Substitutions in a minibinder against DNA polymerase III subunit chi

The target is DNA polymerase III subunit chi from a Gammaproteobacteria bacterium.

Target sequence: MAVNNEKTKVDFYILSGGDESGYMRYTCRLTEKAYKLKHRIYIHVDNDVKAQQFDELLWTFSQGSFIPHERLNNGMPQSPVVIGYNDTAPEGYGLLINLSKVIPDFYDKFARVAEVVADEDTLRQTSREHFRFYREQGLTPNIHQISL

Starting binder: MSQEEVLSEVIEFIKEKGEDDYKALIELIRAMAEFYEEQGINFSIAAQQLLEEAKRQGVKDEALIFSALREVKRSGLGSRSYRERLREFLRRR

Predicted complex (target, then binder):
Amino acid sequence: MAVNNEKTKVDFYILSGGDESGYMRYTCRLTEKAYKLKHRIYIHVDNDVKAQQFDELLWTFSQGSFIPHERLNNGMPQSPVVIGYNDTAPEGYGLLINLSKVIPDFYDKFARVAEVVADEDTLRQTSREHFRFYREQGLTPNIHQISL
Amino acid sequence: MSQEEVLSEVIEFIKEKGEDDYKALIELIRAMAEFYEEQGINFSIAAQQLLEEAKRQGVKDEALIFSALREVKRSGLGSRSYRERLREFLRRR
């Protein structure tokens, strides 16, 4: 019914070509761009192993820049970029980048959500489920087709 | 010691030695990071503050600093007291 100016904006980055390493590197570049635009970013991944992998990649993916970042723990995060897989999100972050197969229940606490998904047979159902979910919430995701 | 004093010590070392004593630079940055950690400030923020202060003080070789920061991150923070590590550094100066 009414227009909701506080509705989350959703962008889908549909990646074709490449492999998981390529998807993660693309996500690092997306994170870097958002960080340079002064966003505070929460990156949601599937599990502890993925969180560790992404944390390490952010240290090494670029020789010419540094993105302050940390993994979410039991304390309050200090960095503009935070990586986690937990049921809860840190306070004060405006961009959610979702690399998880699950859309976190807290997605609507963010002004913006970036879904980074692979366009391949084994993951196509997950991508469609995520897109459908946001549509069912009354959101209209923007689609970005990316060839790696 | 204050955070500003610790940062200044690291930056003065970089200006004086540059890459001539890279192992010492790594140990000094590790000590800085341990000092920050005991004050509740994680390594990522300590690294950011070092890079910002180095730029403010005119250090051009950001690549050297970033290389040392990555090495400290990779090898981890030691179990030694930051005071012991800093005392060793100050004796070298």

All structures, and all judgments of whether an edit helps, harms or preserves binding, are computed rather than measured.

The first trial makes three edits to the binder: G40S, Q48D and R70M. In the starting design, the loop residue G40 hydrogen-bonds through its backbone to target Q78, Q48 in helix 3 rests against target P68, and R70 in helix 4 lies on target W59. Once these edits are introduced, the design is predicted to bind much more weakly. The variant cannot be placed reliably on the target, so its contacts are unknown and no single edit can be blamed. The starting design remains the incumbent, the best design so far.

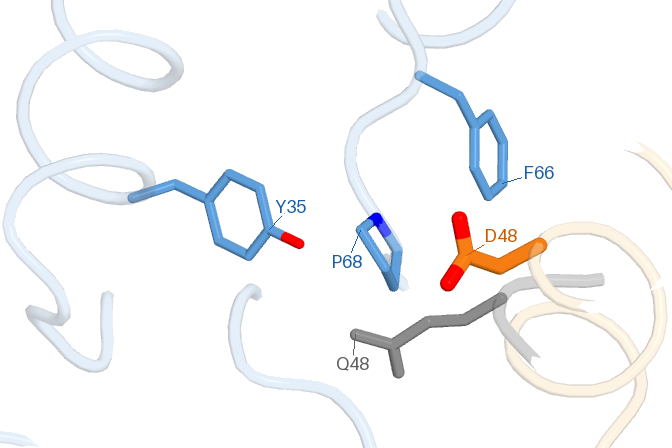
Q48D near target Y35, F66 and P68, with the old side chain in gray, the new one in orange and target residues in blue. In every panel, a dashed line is a polar contact in that particular model; the description keeps to bonds found in a majority of the models.

Trial 2 tests F43W in helix 3, where the phenylalanine contacts target W59. Against the incumbent, the predicted advantage lies with phenylalanine. No dependable bound structure emerges for the variant. Tryptophan is also aromatic, but its larger ring system may not fit the space beside target W59.

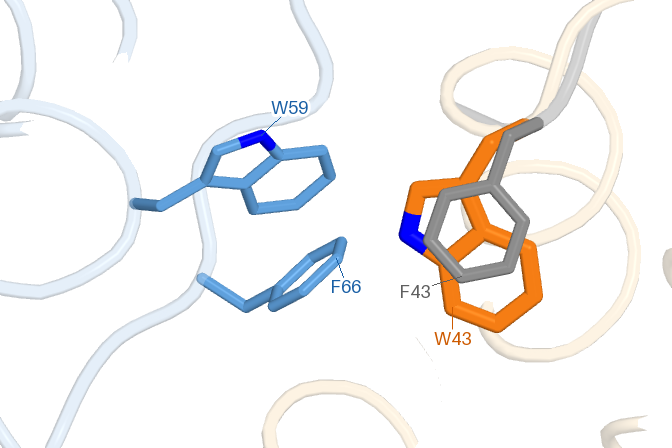
F43W with target W59 and F66.

Trial 3 pairs Q48R with L69N. Q48 contacts target P68, while L69 in helix 4 only grazes target W59. Under these edits, predicted binding is far worse, and the position of the binder is uncertain. A charge next to the proline or the loss of a hydrophobic helix residue could each be costly, but the trial does not separate them.

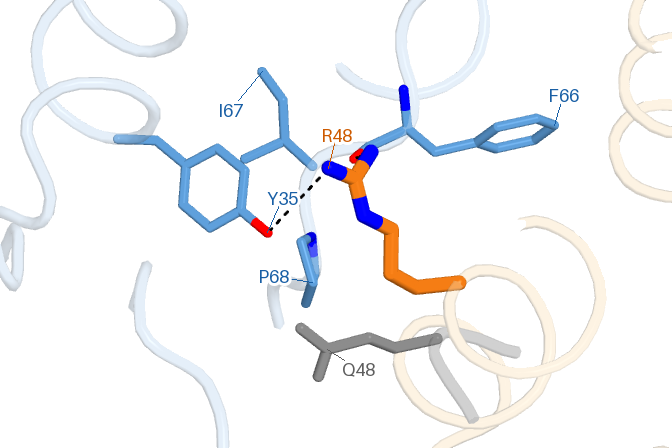
Q48R with target Y35, F66, I67 and P68.

Trial 4 combines V6A and K73H. V6 in helix 1 has no lasting contact with the target, whereas K73 in helix 4 forms a salt bridge with target D55 and lies against target W59. The predicted effect is favorable, and the variant becomes the incumbent with both edits. H73 gives up the salt bridge but hydrogen-bonds to target E56 and W59 while staying against the tryptophan. A compact ring with polar nitrogens plausibly suits this partly acidic, partly aromatic site. A6 remains away from the interface, although a contribution from it cannot be excluded.

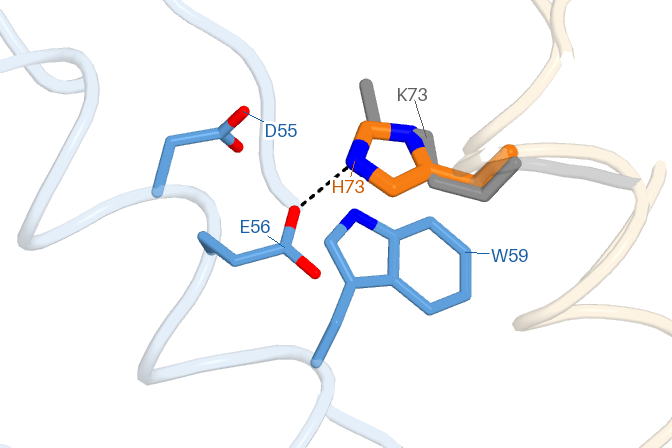
K73H with target D55, E56 and W59.

Trial 5 introduces A47I, F66L and R70E. A47 in helix 3 touches target F66. The binder's own F66, in helix 4, contacts target W59, Q63, S65 and F66, and R70 lies on target W59. With these edits in place, the design is expected to be a much weaker binder, and no trustworthy complex is obtained. Crowding at position 47 and a new negative charge near the target's acidic helix are possible causes, neither tested alone here.

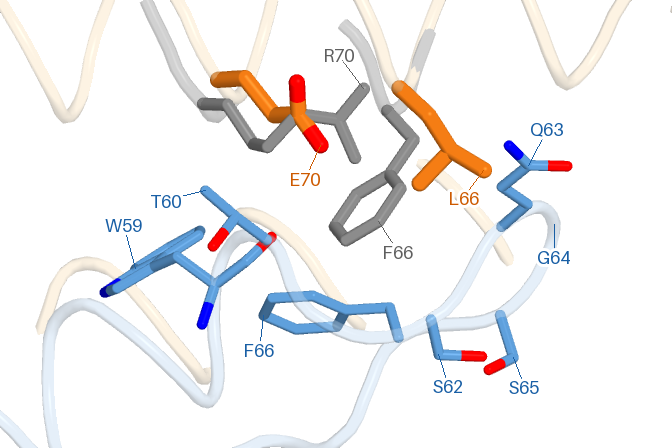
F66L and R70E with target W59, T60, Q63, S65 and F66.

Trial 6 makes F43Y, Q48T and H73Y. In the incumbent, F43 and H73 both contact target W59, H73 hydrogen-bonds to target E56 and W59, and Q48 touches target P68 and hydrogen-bonds to target Y35. The predicted comparison favors the incumbent. Both tyrosines still meet target W59, and T48 still meets target P68. However, the shorter threonine loses the bond to target Y35, and Y73 exchanges the histidine's hydrogen bonds for a bond to target D55. These polar changes may account for the decline, though the added hydroxyl at position 43 could also matter.

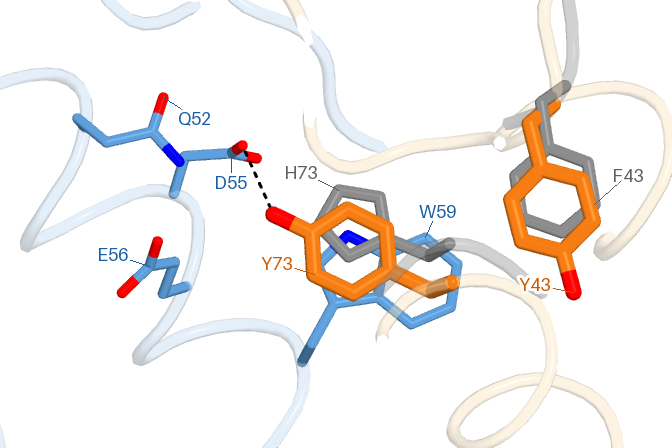
H73Y and F43Y with target Q52, D55, E56 and W59.

Trial 7 changes the binder's F43, which lies against target W59, to leucine. Under F43L, modelled binding is worse. L43 still reaches the tryptophan, and R70 gains a hydrogen bond to the backbone of target Q63. However, the binder's N42 loses its hydrogen bonds to target E70 and Q78, and the binder's F66 leaves target Q63. Since tryptophan also fares worse here, the size and flat shape of phenylalanine seem to matter, perhaps by keeping the preceding loop in position.

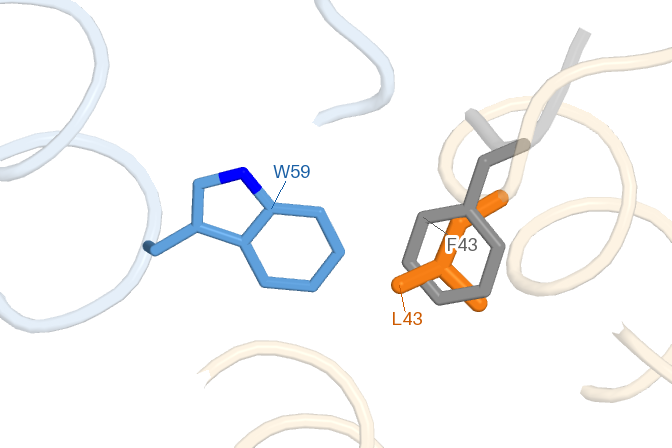
F43L with target W59.

Trial 8 tests A47Y, replacing the methyl group that touches target F66. The edit is predicted to be strongly unfavorable. Y47 contacts both target W59 and F66, and the binder adds contacts from N42 to target E70, from S44 to target P68 and from R70 to the backbone of target Q63. Its F66 loses touch with target Q63. These contacts do not explain so large a decline, but a bulky ring may strain a closely fitted part of the interface.

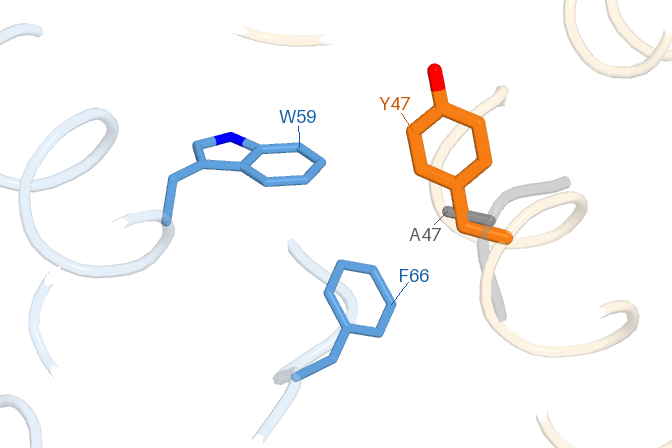
A47Y with target W59 and F66.

Trial 9 puts arginine in place of the same alanine beside target F66. Once A47R is introduced, the design is predicted to bind far more weakly, and its placement on the target is unresolved. Isoleucine, tyrosine and arginine differ in chemistry but are all larger than alanine, which suggests that space is the main constraint at position 47.

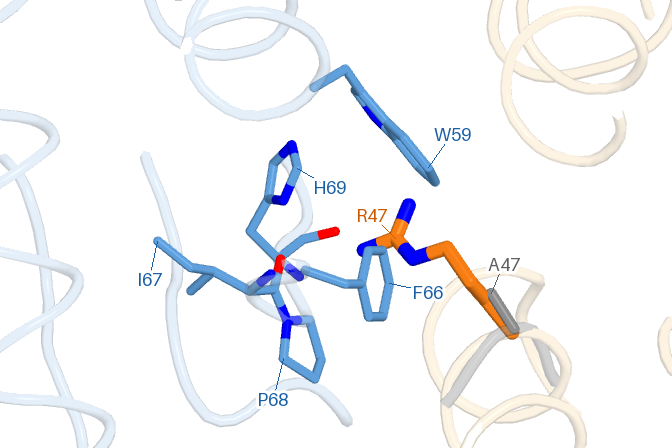
A47R, with the variant laid onto the earlier design's pose, near target W59, F66, I67, P68 and H69.

Trial 10 combines K15L and I45L. K15 in helix 1 makes no persistent target contact, and I45 in helix 3 rests against target Q78. Between variant and incumbent, the predicted advantage goes to the incumbent. L15 stays off the interface and L45 keeps the contact with target Q78, but H73 loses its hydrogen bond to target W59. That loss lies away from both edits and may reflect a small shift of the binder.

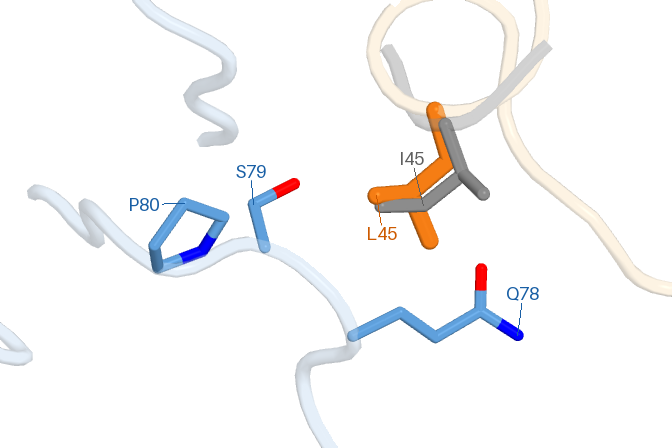
I45L with target Q78, S79 and P80.

Trial 11 makes Q48A, F66L and H73L. Q48 contacts target Y35 and P68, the binder's F66 contacts target W59, Q63, S65 and F66, and H73 hydrogen-bonds to target E56 and W59. With these edits, computed binding is far worse, and no reliable binding arrangement is found. Neither alanine nor leucine can make side-chain hydrogen bonds, so the loss of the polar groups at 48 and 73 is a plausible but unproven cause.

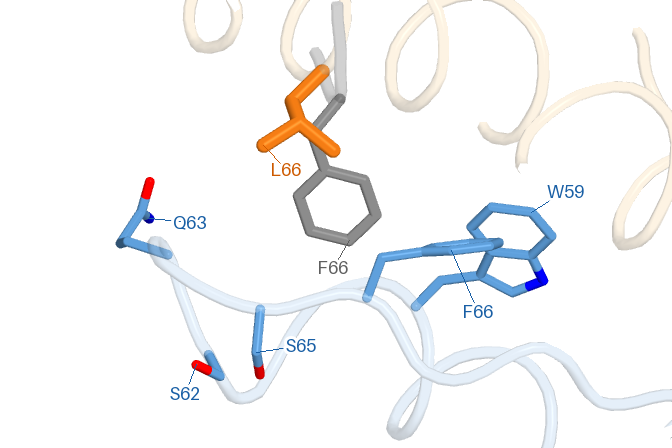
F66L with target W59, S62, Q63, S65 and F66.

Trial 12 tests I45L alone, at the position that touches target Q78. Its predicted effect on binding is unfavorable. Leucine maintains that contact, while the binder's F66 loses its contact with target Q63. The edit is therefore sufficient for a decline without K15L. The two side chains have the same size, so isoleucine's branching close to the backbone probably gives the better fit.

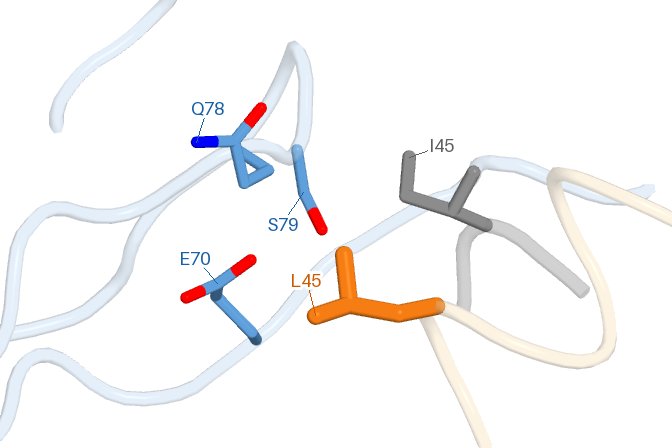
I45L with target E70, Q78 and S79.

Trial 13 pairs E12K with H73F. E12 in helix 1 has no stable contact with the target, while H73 lies against target W59 and hydrogen-bonds to it and to target E56. Once edited, the design becomes a weaker binder in the prediction. K12 remains away from the target. F73 touches target D55, E56 and W59 but forms no hydrogen bonds. A ring alone appears insufficient here, although the charge reversal at position 12 may share the cost.

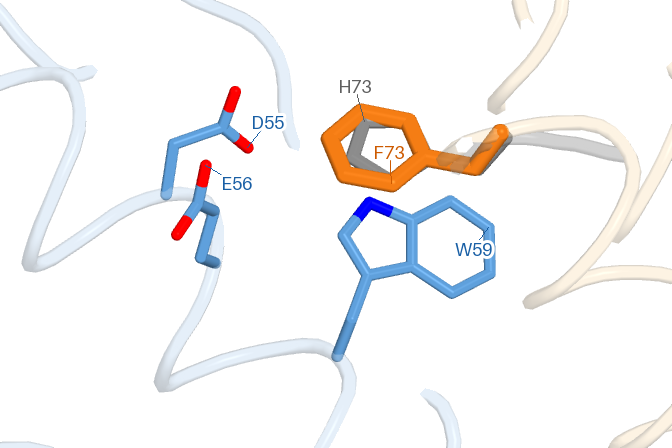
H73F with target D55, E56 and W59.

Trial 14 introduces I41N and F43V. The loop residue I41 brushes target Q78, and F43 contacts target W59. The incumbent holds a large predicted advantage, and the variant has no well-defined position on the target. Valine may be too short to cover the tryptophan, and a polar residue at 41 may unsettle the loop, but the two effects cannot be distinguished.

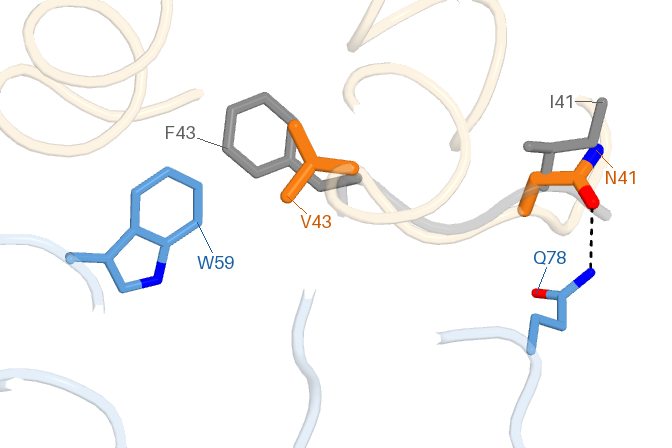
F43V and I41N with target W59 and Q78.

Trial 15 makes F66L, R70Y and S75R, all in helix 4. The binder's F66 contacts target W59, Q63, S65 and F66, R70 lies on target W59, and S75 has no consistent target contact. Under these edits, predicted binding is better, and all three pass into the new incumbent. L66 retains only the contact with target F66, but Y70 lies against target W59 and T60 and hydrogen-bonds to target E56. The binder's L69 also settles against target W59, while R75 stays off the interface. Tyrosine offers a ring for the tryptophan and a hydroxyl for the carboxylate, making it a plausible source of the gain, though it is not tested alone. Leucine at 66, present in two much poorer variants, is evidently acceptable in this combination.

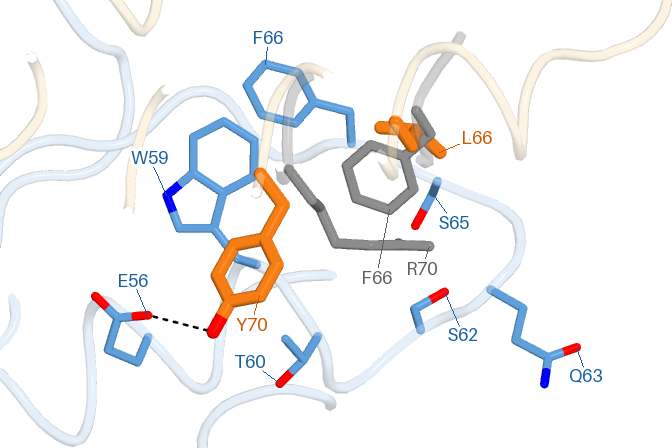
F66L and R70Y with target E56, W59, T60, Q63, S65 and F66.

Trial 16 tests G40T in the loop, where the glycine backbone hydrogen-bonds to target Q78. The predicted effect is about neutral, and the incumbent keeps its glycine. T40 preserves the bond, while the binder's S44 loses its hydrogen bond to the backbone of target H69 and gains a contact with target P68. Because position 40 interacts through its backbone, it can apparently accept a small side chain.

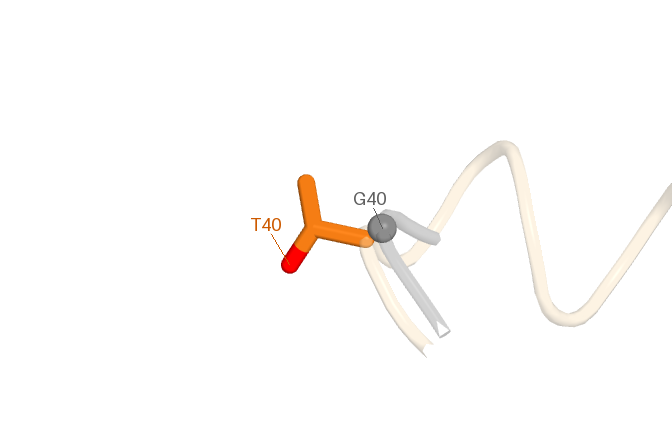
G40T, with no target residue close enough to be drawn.

Trial 17 combines I41G and S44T. I41 makes only marginal contact with target Q78, and S44 in helix 3 hydrogen-bonds to target S79 and to the backbone of target H69. With both edits introduced, the design is expected to be a much weaker binder. G41 still grazes target Q78, and T44 keeps its bond to target H69 and now presses against that residue, but the bond to target S79 is gone. N42 also loses its contacts with target Q78, and Q48 loses its bond to target Y35. A more flexible loop, an extra methyl group at 44, or both may disturb this polar network.

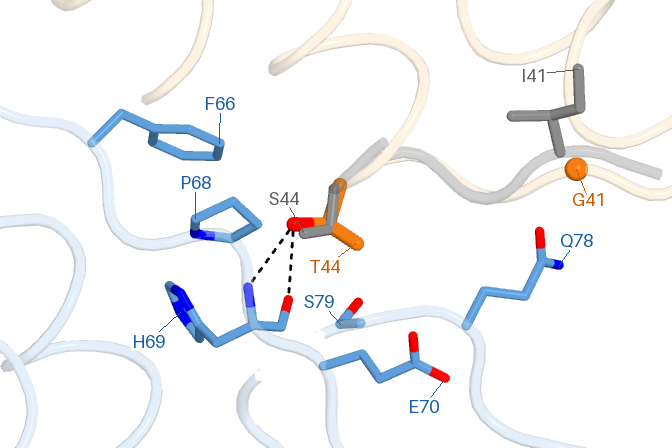
S44T and I41G with target P68, H69, E70, Q78 and S79.

Trial 18 tests L51F in helix 3, where the leucine contacts target F66. Against the incumbent, the predicted advantage goes to the variant, which replaces it. F51 contacts target S65 as well as F66, and the binder's L66 now reaches target Q63 and S65, although L69 leaves target W59. The larger ring probably fills space along this target loop, possibly including room left by the earlier F66L edit.

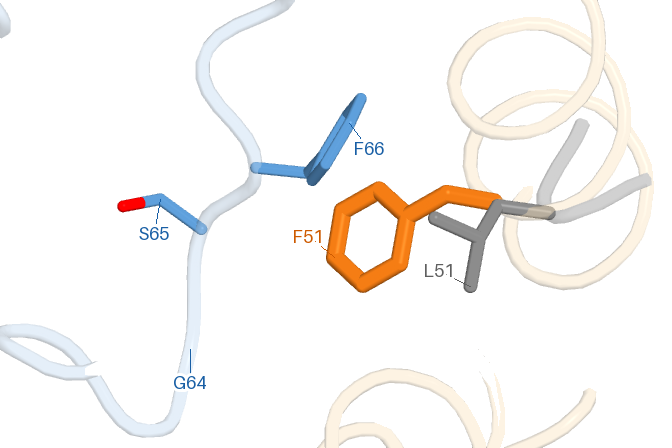
L51F with target G64, S65 and F66.

This variant is the best design overall. It carries V6A, L51F, F66L, R70Y, K73H and S75R, has a confidently modelled interface, and is predicted to bind far better than the starting design.

Final binder: MSQEEALSEVIEFIKEKGEDDYKALIELIRAMAEFYEEQGINFSIAAQQLFEEAKRQGVKDEALILSALYEVHRRGLGSRSYRERLREFLRRR

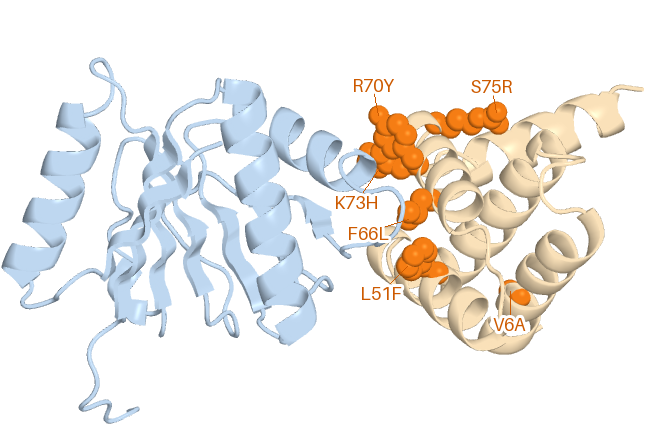
The final complex, with the target in pale blue, the binder in pale orange and the side chains that differ from the start as orange spheres.

The predictions favor a binder that covers target W59 and F66 with well-fitted nonpolar surfaces and makes hydrogen bonds around them. At target W59, they favor phenylalanine at binder position 43, together with tyrosine at 70 and histidine at 73, whose polar rings also bond to target E56. Along the target loop from Q63 to F66, they favor alanine at 47 and phenylalanine at 51, with leucine accommodated at 66. The support for positions 43, 47 and 51 comes from single edits, whereas that for 66, 70 and 73 comes from combinations.

On the more polar side of the site, the best design keeps N42 for target E70 and Q78, S44 for target H69 and S79, and Q48 for target Y35 and P68. Isoleucine is preferred to leucine at 45, and position 40 accepts glycine or threonine. The predictions argue against enlarging A47 or replacing F43 with either a bulkier or an aliphatic residue. Less directly, they argue against changing I41, S44 or Q48, or placing a purely hydrophobic side chain at 73. Added contacts alone do not ensure better predicted binding, since extra bulk is favored at 51 but strongly disfavored one helical turn away at 47.